# Tuning a nanobody against a HigA antidote protein

The target is a HigA-family addiction module antidote protein from *Synechococcus lacustris*.

Target sequence: MLLDAAGCLNDRSTTVITSRPPISPGEVLKEEFLDPLGINTYRLCKDTGLRATQVGEIIRGKRAITDETDALLCRYLGLSRGFWRRMQVGYDSRRKDRDLQRLEARVIPFKELLQQECQASERAGC

Starting nanobody: QVQLVESGGGLVQPGRSLRLSCAASGYTVSEAFSAWYRQAPGKQRELVASIFVNGLTIYADSVKGRFTISRDNGKNTVYLQMNSLKPEDTAVYYCNVEGLQYWGQGTQVTVSS

Predicted complex (target, then binder):
């Protein structure tokens, strides 16, 4: 994924994000913003107050972008607040899709429960 | 209720030009980060050009000097002017706003003799 719209669940317009691992927000930050703007990690840390280890872990996909980090990066790069957080949410969701599907299977939608209760009541009433 | 409609693609010979348009509704293009991406068959979508709220622009190395991103606030539209087109520019082109999950249907650009 290059720049996905906030990495939300509704990535419907294209496509085929299939067999490859999703691209982390940190990779997007480095490749699509920092490198083209000529901003190295030292300058990013100096100008934003972020720690070098924090930035390095974000770029490598080992650390999530928090609301605080999002605010600093967005202010620095001229982006709307939430830009990175939206992308982080989508990234996290795609990485855990199999586990989330397994968890979802444990829960019956409420509408289906109501149908089961209605059907059980009809049999008892007969 | 953000909607994006891409247009302006087509089949052209190498060396020719095309102008892509992204008509936006549900937000104001002068107040948003906008970008053009492209995806060739069998490849990942890649960033082509972006324009920041303050007017700063970024281009992929493969298109620098040939492509220009711009916007027309009166028409609430973002443009991609593509000059000196090459066969390797063949792809479906998509516009995007603010990194959101809203993608248009894309517009096909085919460069072949």
């Amino acid at each position: 994924m290059l720049l996905d719209a906030a990495g939300c669940l509704n990535d419907r317009s294209t496509t085929v994000i299939t067999s490859r691992p999703p691209i982390s927000p940190g990779e997007v930050l480095k490749e699509e913003f920092l490198d083209p703007l000529g901003i190295n990690t030292y300058r990013l840390c100096k100008d934003t107050g972020l720690r070098a280890t924090q930035v390095g872990e974000i770029i490598r996909g080992k650390r999530a972008i928090t609301d605080e980090t999002d605010a600093l990066l967005c202010r620095y790069l001229g982006l709307s607040r939430g830009f990175w957080r939206r992308m982080q949410v989508g990234y996290d969701s795609r990485r855990k899709d199999r586990d989330l599907q397994r968890l979802e299977a444990r829960v019956i939608p409420f509408k289906e429960l109501l149908q089961q209760e209605c059907q059980a009541s009809e049999r008892a009433g007969c | 209720q953000v909607q994006l409609v891409e247009s302006g693609g087509g089949l052209v010979q190498p060396g020719r030009s095309l102008r892509l348009s992204c008509a936006a509704s549900g937000y104001t293009v002068s107040e948003a980060f906008s970008a053009w991406y492209r995806q060739a068959p069998g490849k990942q979508r890649e960033l082509v050009a972006s324009i920041f709220v303050n007017g700063l622009t970024i281009y992929a190395d493969s298109v620098k000097g040939r492509f220009t991103i711009s916007r027309d606030n009166g028409k609430n539209t973002v443009y991609l002017q593509m000059n000196s087109l090459k066969p390797e520019d063949t792809a479906v082109y998509y516009c995007n706003v603010e990194g959101l999950q809203y993608w248009g249907q894309g517009t096909q650009v085919t460069v072949s003799s």

The site is a largely hydrophobic surface that includes target Phe33, Pro36, Leu37, Leu77, Leu79 and Phe83. The nanobody covers it with its CDR1 and CDR2 loops, while CDR3 reaches target Ser80 and, along with the framework, the target's N-terminal segment. Residues are numbered sequentially along each chain, not by an antibody scheme.

All structures and binding effects described here, however plausible, are computed rather than measured. Each mutant is built on the running best, initially the starting nanobody.

## 1. L100S+Q101W

Binder Leu100 and Gln101, in CDR3, both rest against target Ala5. Calculations indicate that L100S+Q101W disfavors complex formation. No reliable binding geometry emerges, so neither the small serine nor the bulky tryptophan can be singled out.

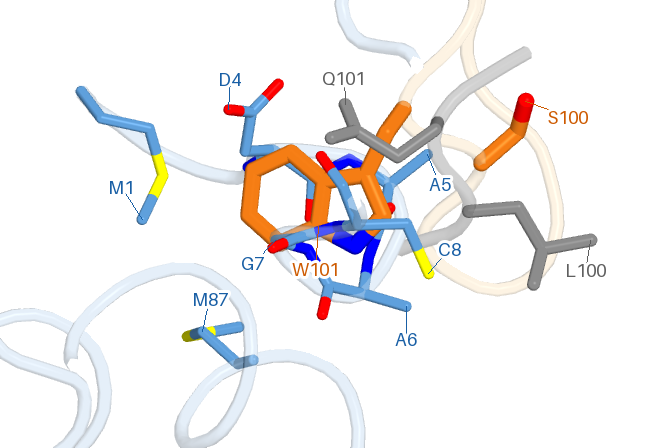
L100S+Q101W overlaid on the earlier pose near target Asp4, Ala5 and Met87, with old side chains gray, new ones orange and target residues blue. These views use one predicted model apiece and draw its polar contacts as dashes; the text goes by what most predictions agree on, which may be fewer bonds.

## 2. G99E+L100W+Q101H

This mutant changes the same pair along with CDR3 Gly99, which grazes target Phe83. It is predicted to bind worse. Its placement is uncertain, though three larger side chains in a row may be hard to accommodate.

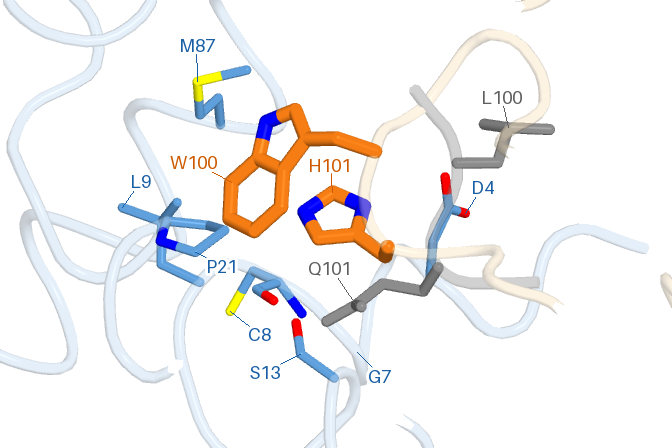
L100W and Q101H with target Asp4, Leu9, Pro21 and Met87.

## 3. G99D+Q101D

Aspartates replace binder Gly99, near target Phe83, and binder Gln101, on target Ala5. In complex with the target, the mutant is predicted to bind less favorably than the running best. It finds no dependable pose; short, charged side chains may be poor partners for these nonpolar neighbors.

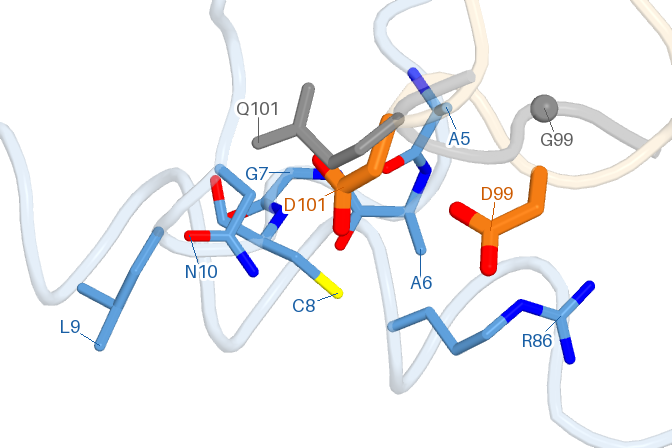
G99D+Q101D overlaid on the earlier pose near target Ala5, Asn10 and Arg86.

## 4. F33N+L100I+Q101F

Phe33 of CDR1 lies against target Phe33, Leu79 and Phe83, and changes here with the two CDR3 residues on target Ala5. With these mutations, the nanobody is expected to bind less strongly. The complex is poorly defined, and losing an aromatic ring from the hydrophobic patch is one plausible cause.

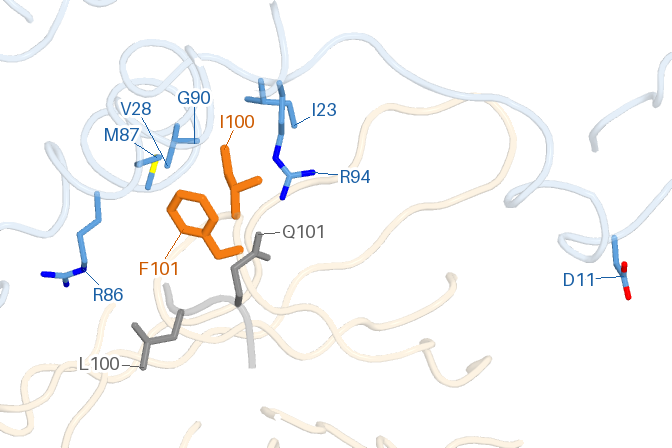
L100I and Q101F with target Val28, Arg86, Met87 and Arg94.

## 5. V53I+Q101E+Y102G

Val53 of CDR2 has no steady contact, while binder Gln101 rests on target Ala5 and binder Tyr102 just brushes it. The prediction is a large improvement, and this mutant becomes the running best.

The nanobody shifts. Its Ile53 meets target Leu79, its Glu101 forms a salt bridge with target Arg94, and framework Tyr37 settles against target Glu32. The charge pair and added packing may both help, but the three mutations cannot be credited separately.

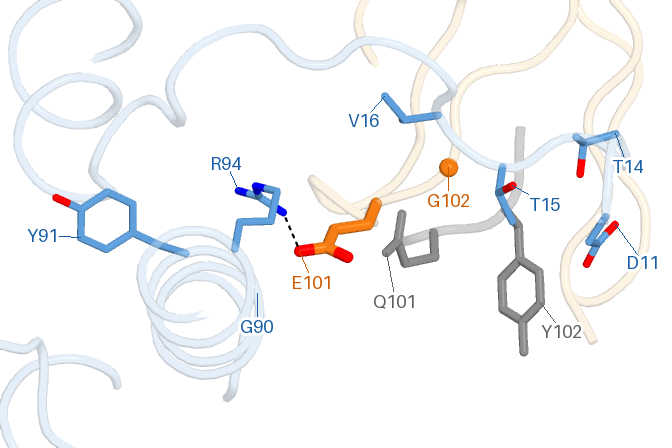
Q101E and Y102G with target Thr14, Tyr91 and Arg94.

## 6. I53A+L56M

In CDR2, Ile53 touches target Leu79 and Leu56 touches target Leu37. Versus the running best, I53A+L56M is predicted to bind better, and both mutations are carried forward.

Binder Ala53 has no steady contact, Met56 stays on target Leu37, and a shift brings binder Leu100 against target Arg86. Packing from position 53 thus appears dispensable, and the gain may come from the repositioning.

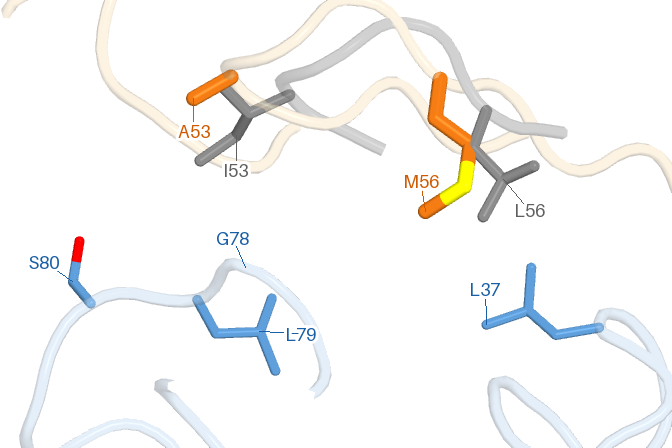
I53A+L56M with target Leu37, Gly78, Leu79 and Ser80.

## 7. I58N+E101V+G102Y

Ile58 of CDR2 covers target Pro36 and Leu37. In CDR3, Glu101 pairs with target Arg94 and Gly102 has no regular partner. Calculations indicate that these mutations strongly disfavor complex formation. No trustworthy pose results, perhaps because a hydrophobic contact and a charge pair are given up together.

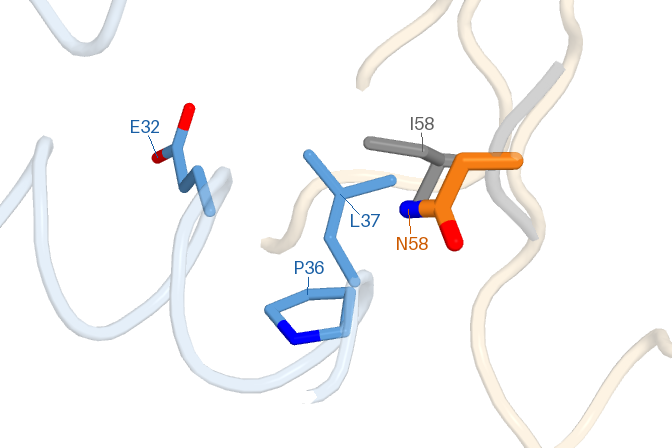
I58N overlaid on the earlier pose near target Glu32, Pro36 and Leu37.

## 8. N96Q+G99Y

In CDR3, Asn96 makes no lasting contact and Gly99 only skims target Phe83. This mutant is predicted to bind far worse.

Binder Tyr99 does reach target Val28, Phe83 and Met87 and hydrogen-bonds to target Glu32, while binder Gln96 gains no partner. However, the nanobody moves and its Glu101 loses the salt bridge to target Arg94. The rearrangement may cost more than the local contacts return.

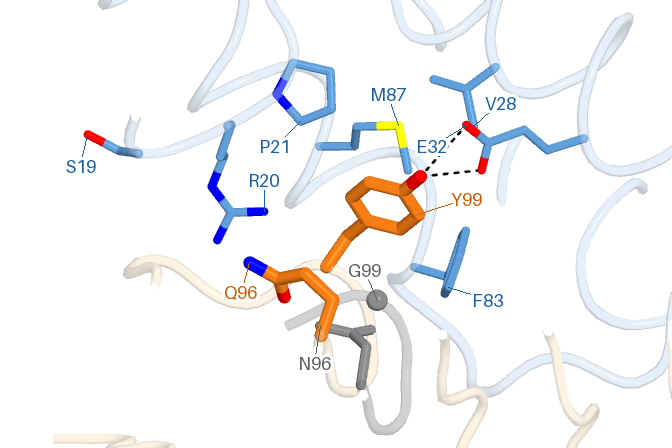
N96Q+G99Y with target Val28, Glu32, Phe83 and Met87.

## 9. I58R+G99N

Arginine replaces binder Ile58, on target Pro36 and Leu37, and asparagine replaces binder Gly99, beside target Phe83. The mutant is computed to bind far less favorably than the running best. It cannot be placed reliably. As in mutant 7, a polar side chain at position 58 probably suits its nonpolar neighbors poorly.

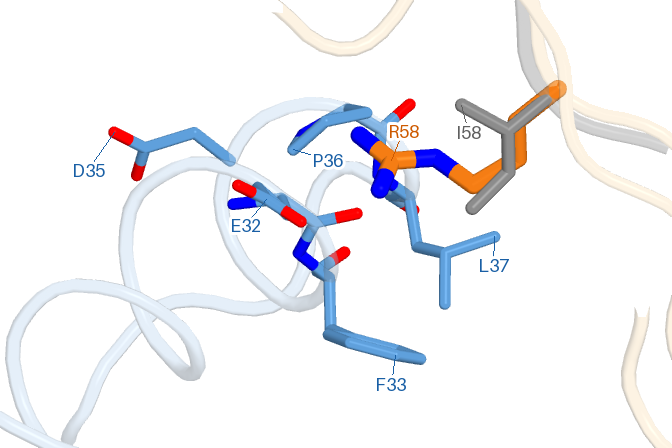
I58R overlaid on the earlier pose near target Asp35, Pro36 and Leu37.

## 10. F33Y+G99Y

Binder Phe33 contacts target Phe33, Leu79 and Phe83, the last of which binder Gly99 scarcely reaches. With tyrosine at both positions, the nanobody is expected to bind more strongly, and it becomes the running best.

In an adjusted pose, binder Tyr33 keeps the old ring's partners and Tyr99 spreads over target Val28, Phe83 and Met87. Covering this hydrophobic surface is a likely benefit. G99Y also appears in mutant 8, so the accompanying mutation evidently matters.

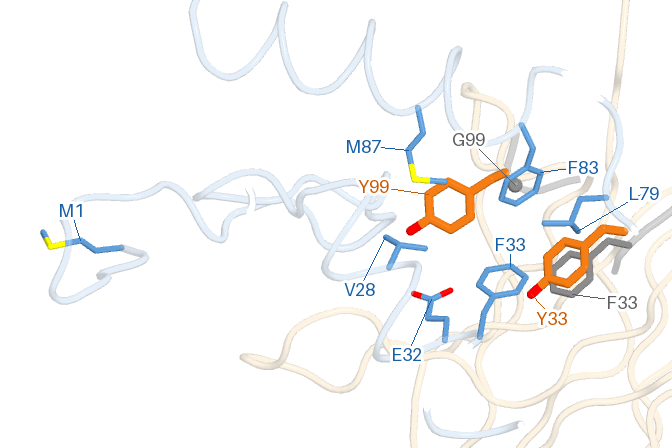
F33Y+G99Y with target Val28, Phe33, Leu79, Phe83 and Met87.

## 11. M56L+Y99F+L100N

Binder Met56 sits on target Leu37, Tyr99 on target Val28, Phe83 and Met87, and Leu100 on target Arg86. The prediction is a large regression from the running best.

Binder Leu56 and Phe99 keep those partners, and binder Phe52 gains target Leu77 as the pose shifts. Target Arg86, however, loses both its packing with position 100 and its backbone hydrogen bond with binder Glu98. This suggests L100N as a cause, though it is not tested alone.

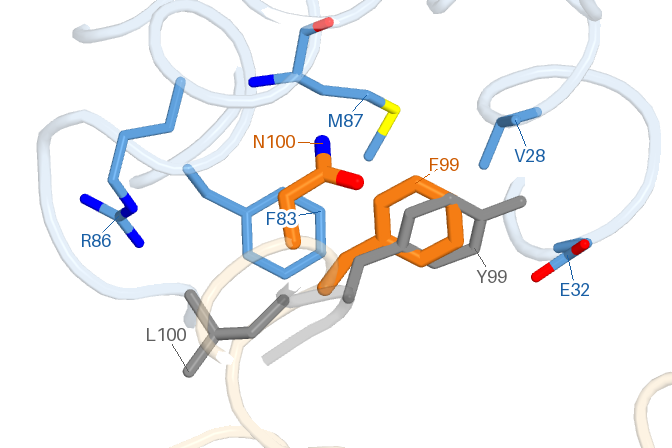
Y99F and L100N with target Val28, Phe83, Arg86 and Met87.

## 12. F52S+L100F

Phe52 of CDR2 lies against target Phe33 and Leu79, and binder Leu100 against target Arg86. Versus the running best, F52S+L100F is predicted to bind worse.

Binder Ser52 hydrogen-bonds to the backbone of target Leu77 and touches target Gly78, and other CDR2 residues gain contacts as the nanobody moves. Binder Phe100 hardly reaches target Arg86. The gains apparently fail to repay the packing lost at both positions.

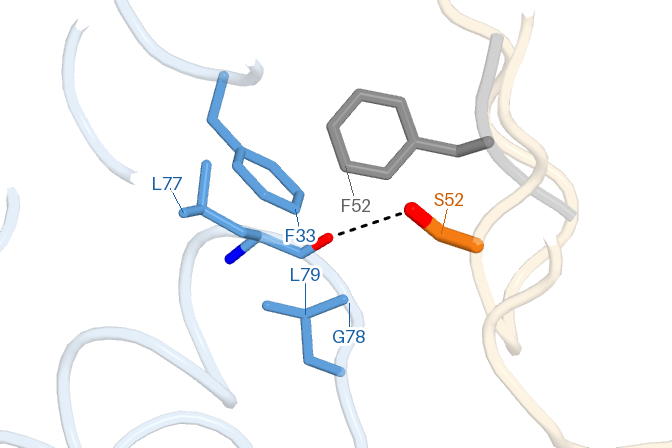
F52S with target Phe33, Leu77, Gly78 and Leu79.

## 13. E98G+G102Y

Glu98 of CDR3 hydrogen-bonds to target Ser80 and holds target Arg86 by a salt bridge and a backbone hydrogen bond. Binder Gly102 has no steady contact. Calculations indicate that E98G+G102Y strongly disfavors complex formation. The geometry is unresolved, but loss of the carboxylate is a likely contributor.

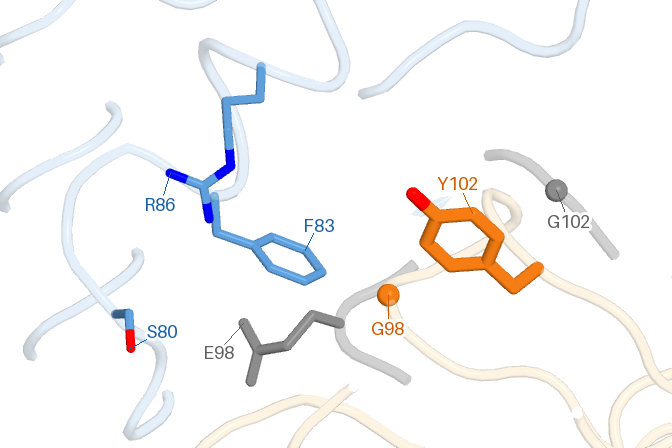
E98G+G102Y with target Ser80, Phe83 and Arg86.

## 14. Y33F+E98Y

Binder Tyr33, on target Phe33, Leu79 and Phe83, reverts to phenylalanine, while tyrosine replaces the binder glutamate linking target Ser80 and Arg86. This mutant is predicted to bind far worse, and no convincing pose appears. Since phenylalanine reaches the same patch in earlier designs, suspicion falls mainly on the lost charge.

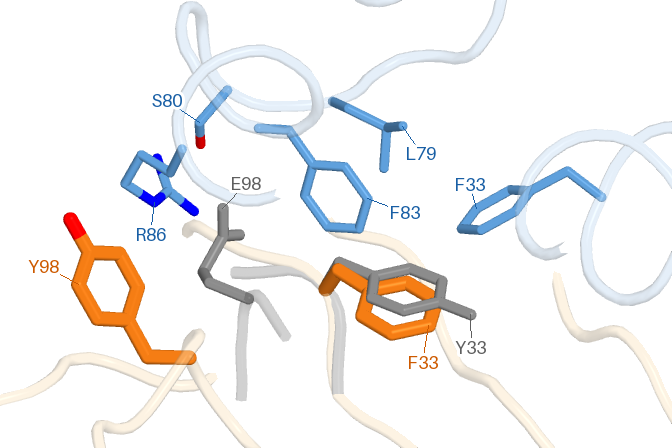
Y33F+E98Y overlaid on the earlier pose near target Phe33, Leu79, Ser80 and Arg86.

## 15. Y33W+E98G

Binder Tyr33, on the hydrophobic patch, grows to tryptophan, and Glu98 gives up the side chain that engages target Ser80 and Arg86. In complex with the target, the mutant is predicted to bind far less favorably than the running best.

Binder Trp33 keeps the same partners in a shifted pose. Gly98 retains only the backbone hydrogen bond to target Arg86, and binder Leu100 slips off that arginine. The missing carboxylate is again the likelier explanation.

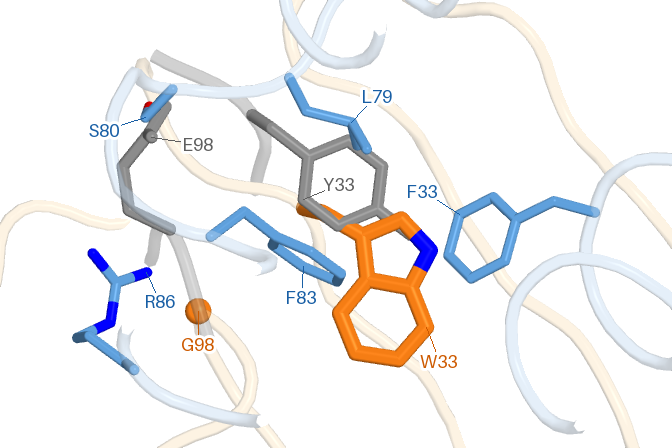
Y33W+E98G with target Phe33, Leu79, Ser80, Phe83 and Arg86.

## 16. F52M+Y99R

Binder Phe52 touches target Phe33 and Leu79, and binder Tyr99 covers target Val28, Phe83 and Met87. With F52M+Y99R, the nanobody is expected to bind about as strongly, and the running best stands.

Binder Met52 keeps only target Phe33. Arg99 lies along target Phe83 and Met87 and forms a salt bridge with target Glu32. A shift adds hydrogen bonds from binder Tyr33 to target Glu32 and from binder Ala53 to target Gly78, but breaks the one from binder Glu98 to target Ser80. Gains and losses seem to cancel.

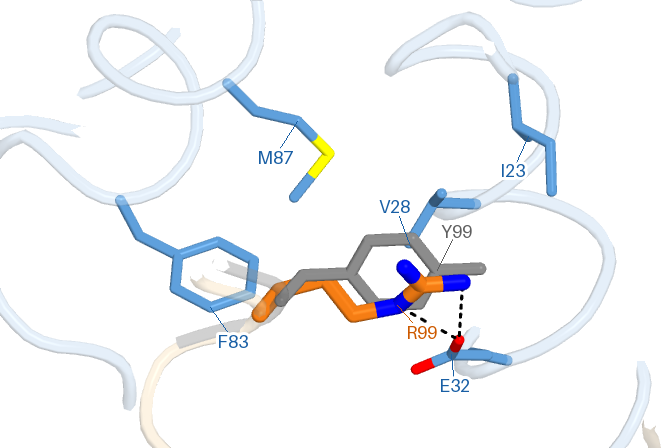
Y99R with target Val28, Glu32, Phe83 and Met87, with the old binder overlaid on the new pose.

## 17. S34M+E98D

Ser34 of CDR1 has no steady contact, whereas binder Glu98 engages target Ser80 and Arg86. The prediction is a regression from the running best.

The pose shifts, binder Met34 finds no partner, and Asp98 keeps only the backbone hydrogen bond to target Arg86. Aspartate has the same charge but is one methylene shorter, which suggests that reach matters too.

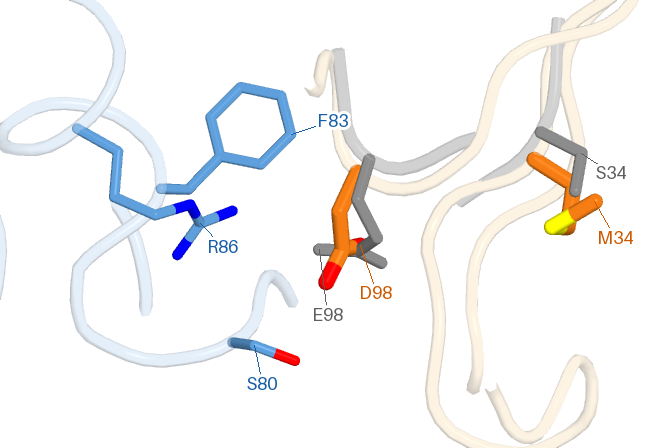
S34M+E98D with target Ser80, Phe83 and Arg86.

## 18. Y33F+F52K+I58Y

Binder Tyr33 and Phe52 share target Phe33 and Leu79, while binder Ile58 rests on target Pro36 and Leu37. Versus the running best, this mutant is predicted to bind far worse. Its placement is unreliable, but lysine would bring charge to a hydrophobic surface, and tyrosine may be too bulky at position 58.

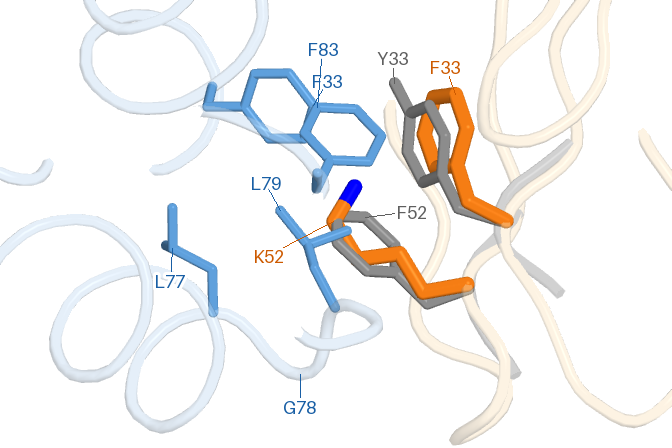
Y33F and F52K overlaid on the earlier pose near target Phe33, Leu77, Leu79 and Phe83.

## The resulting design

The overall best is mutant 10: QVQLVESGGGLVQPGRSLRLSCAASGYTVSEAYSAWYRQAPGKQRELVASIFANGMTIYADSVKGRFTISRDNGKNTVYLQMNSLKPEDTAVYYCNVEYLEGWGQGTQVTVSS

It differs from the start by F33Y+V53A+L56M+G99Y+Q101E+Y102G and is predicted to bind far better, although confidence in its modeled interface is only moderate.

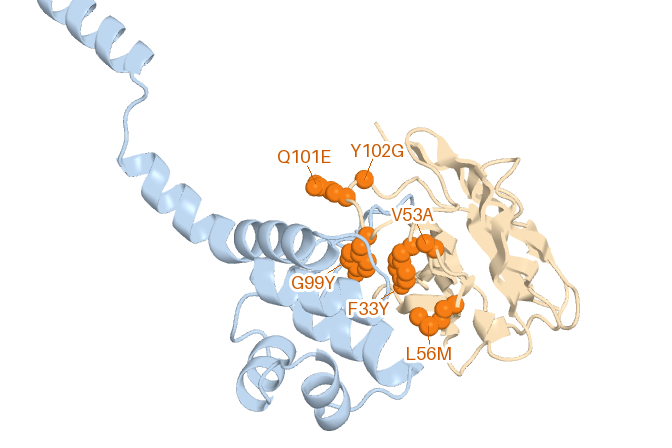
The whole final complex, with the target pale blue, the nanobody pale orange and side chains that differ from the start as orange spheres.

## What this target wants

Because every mutant combines mutations, preferences at single positions are inferences. The predictions favor hydrophobic cover from CDR1 and CDR2. This means an aromatic ring at binder position 33 against target Phe33, Leu79 and Phe83, with a large nonpolar residue at 52. Methionine at 56 suits target Leu37, and isoleucine at 58 suits target Pro36 and Leu37. Framework Tyr37 and Leu47 add contacts to target Glu32.

In CDR3, they favor glutamate at 98 to reach target Ser80 and Arg86, with leucine at 100 against that same arginine. Position 99 suits a large side chain over target Phe83 and Met87: tyrosine, or arginine when accompanied by F52M. Binder Glu101 and Gly102 arrive with a large predicted gain, although the salt bridge to target Arg94 is not among the final design's main contacts.

The predictions argue against shortening or removing the acid at 98, placing polar or charged residues at 52 or 58, and making CDR3 changes that loosen the hold on target Arg86.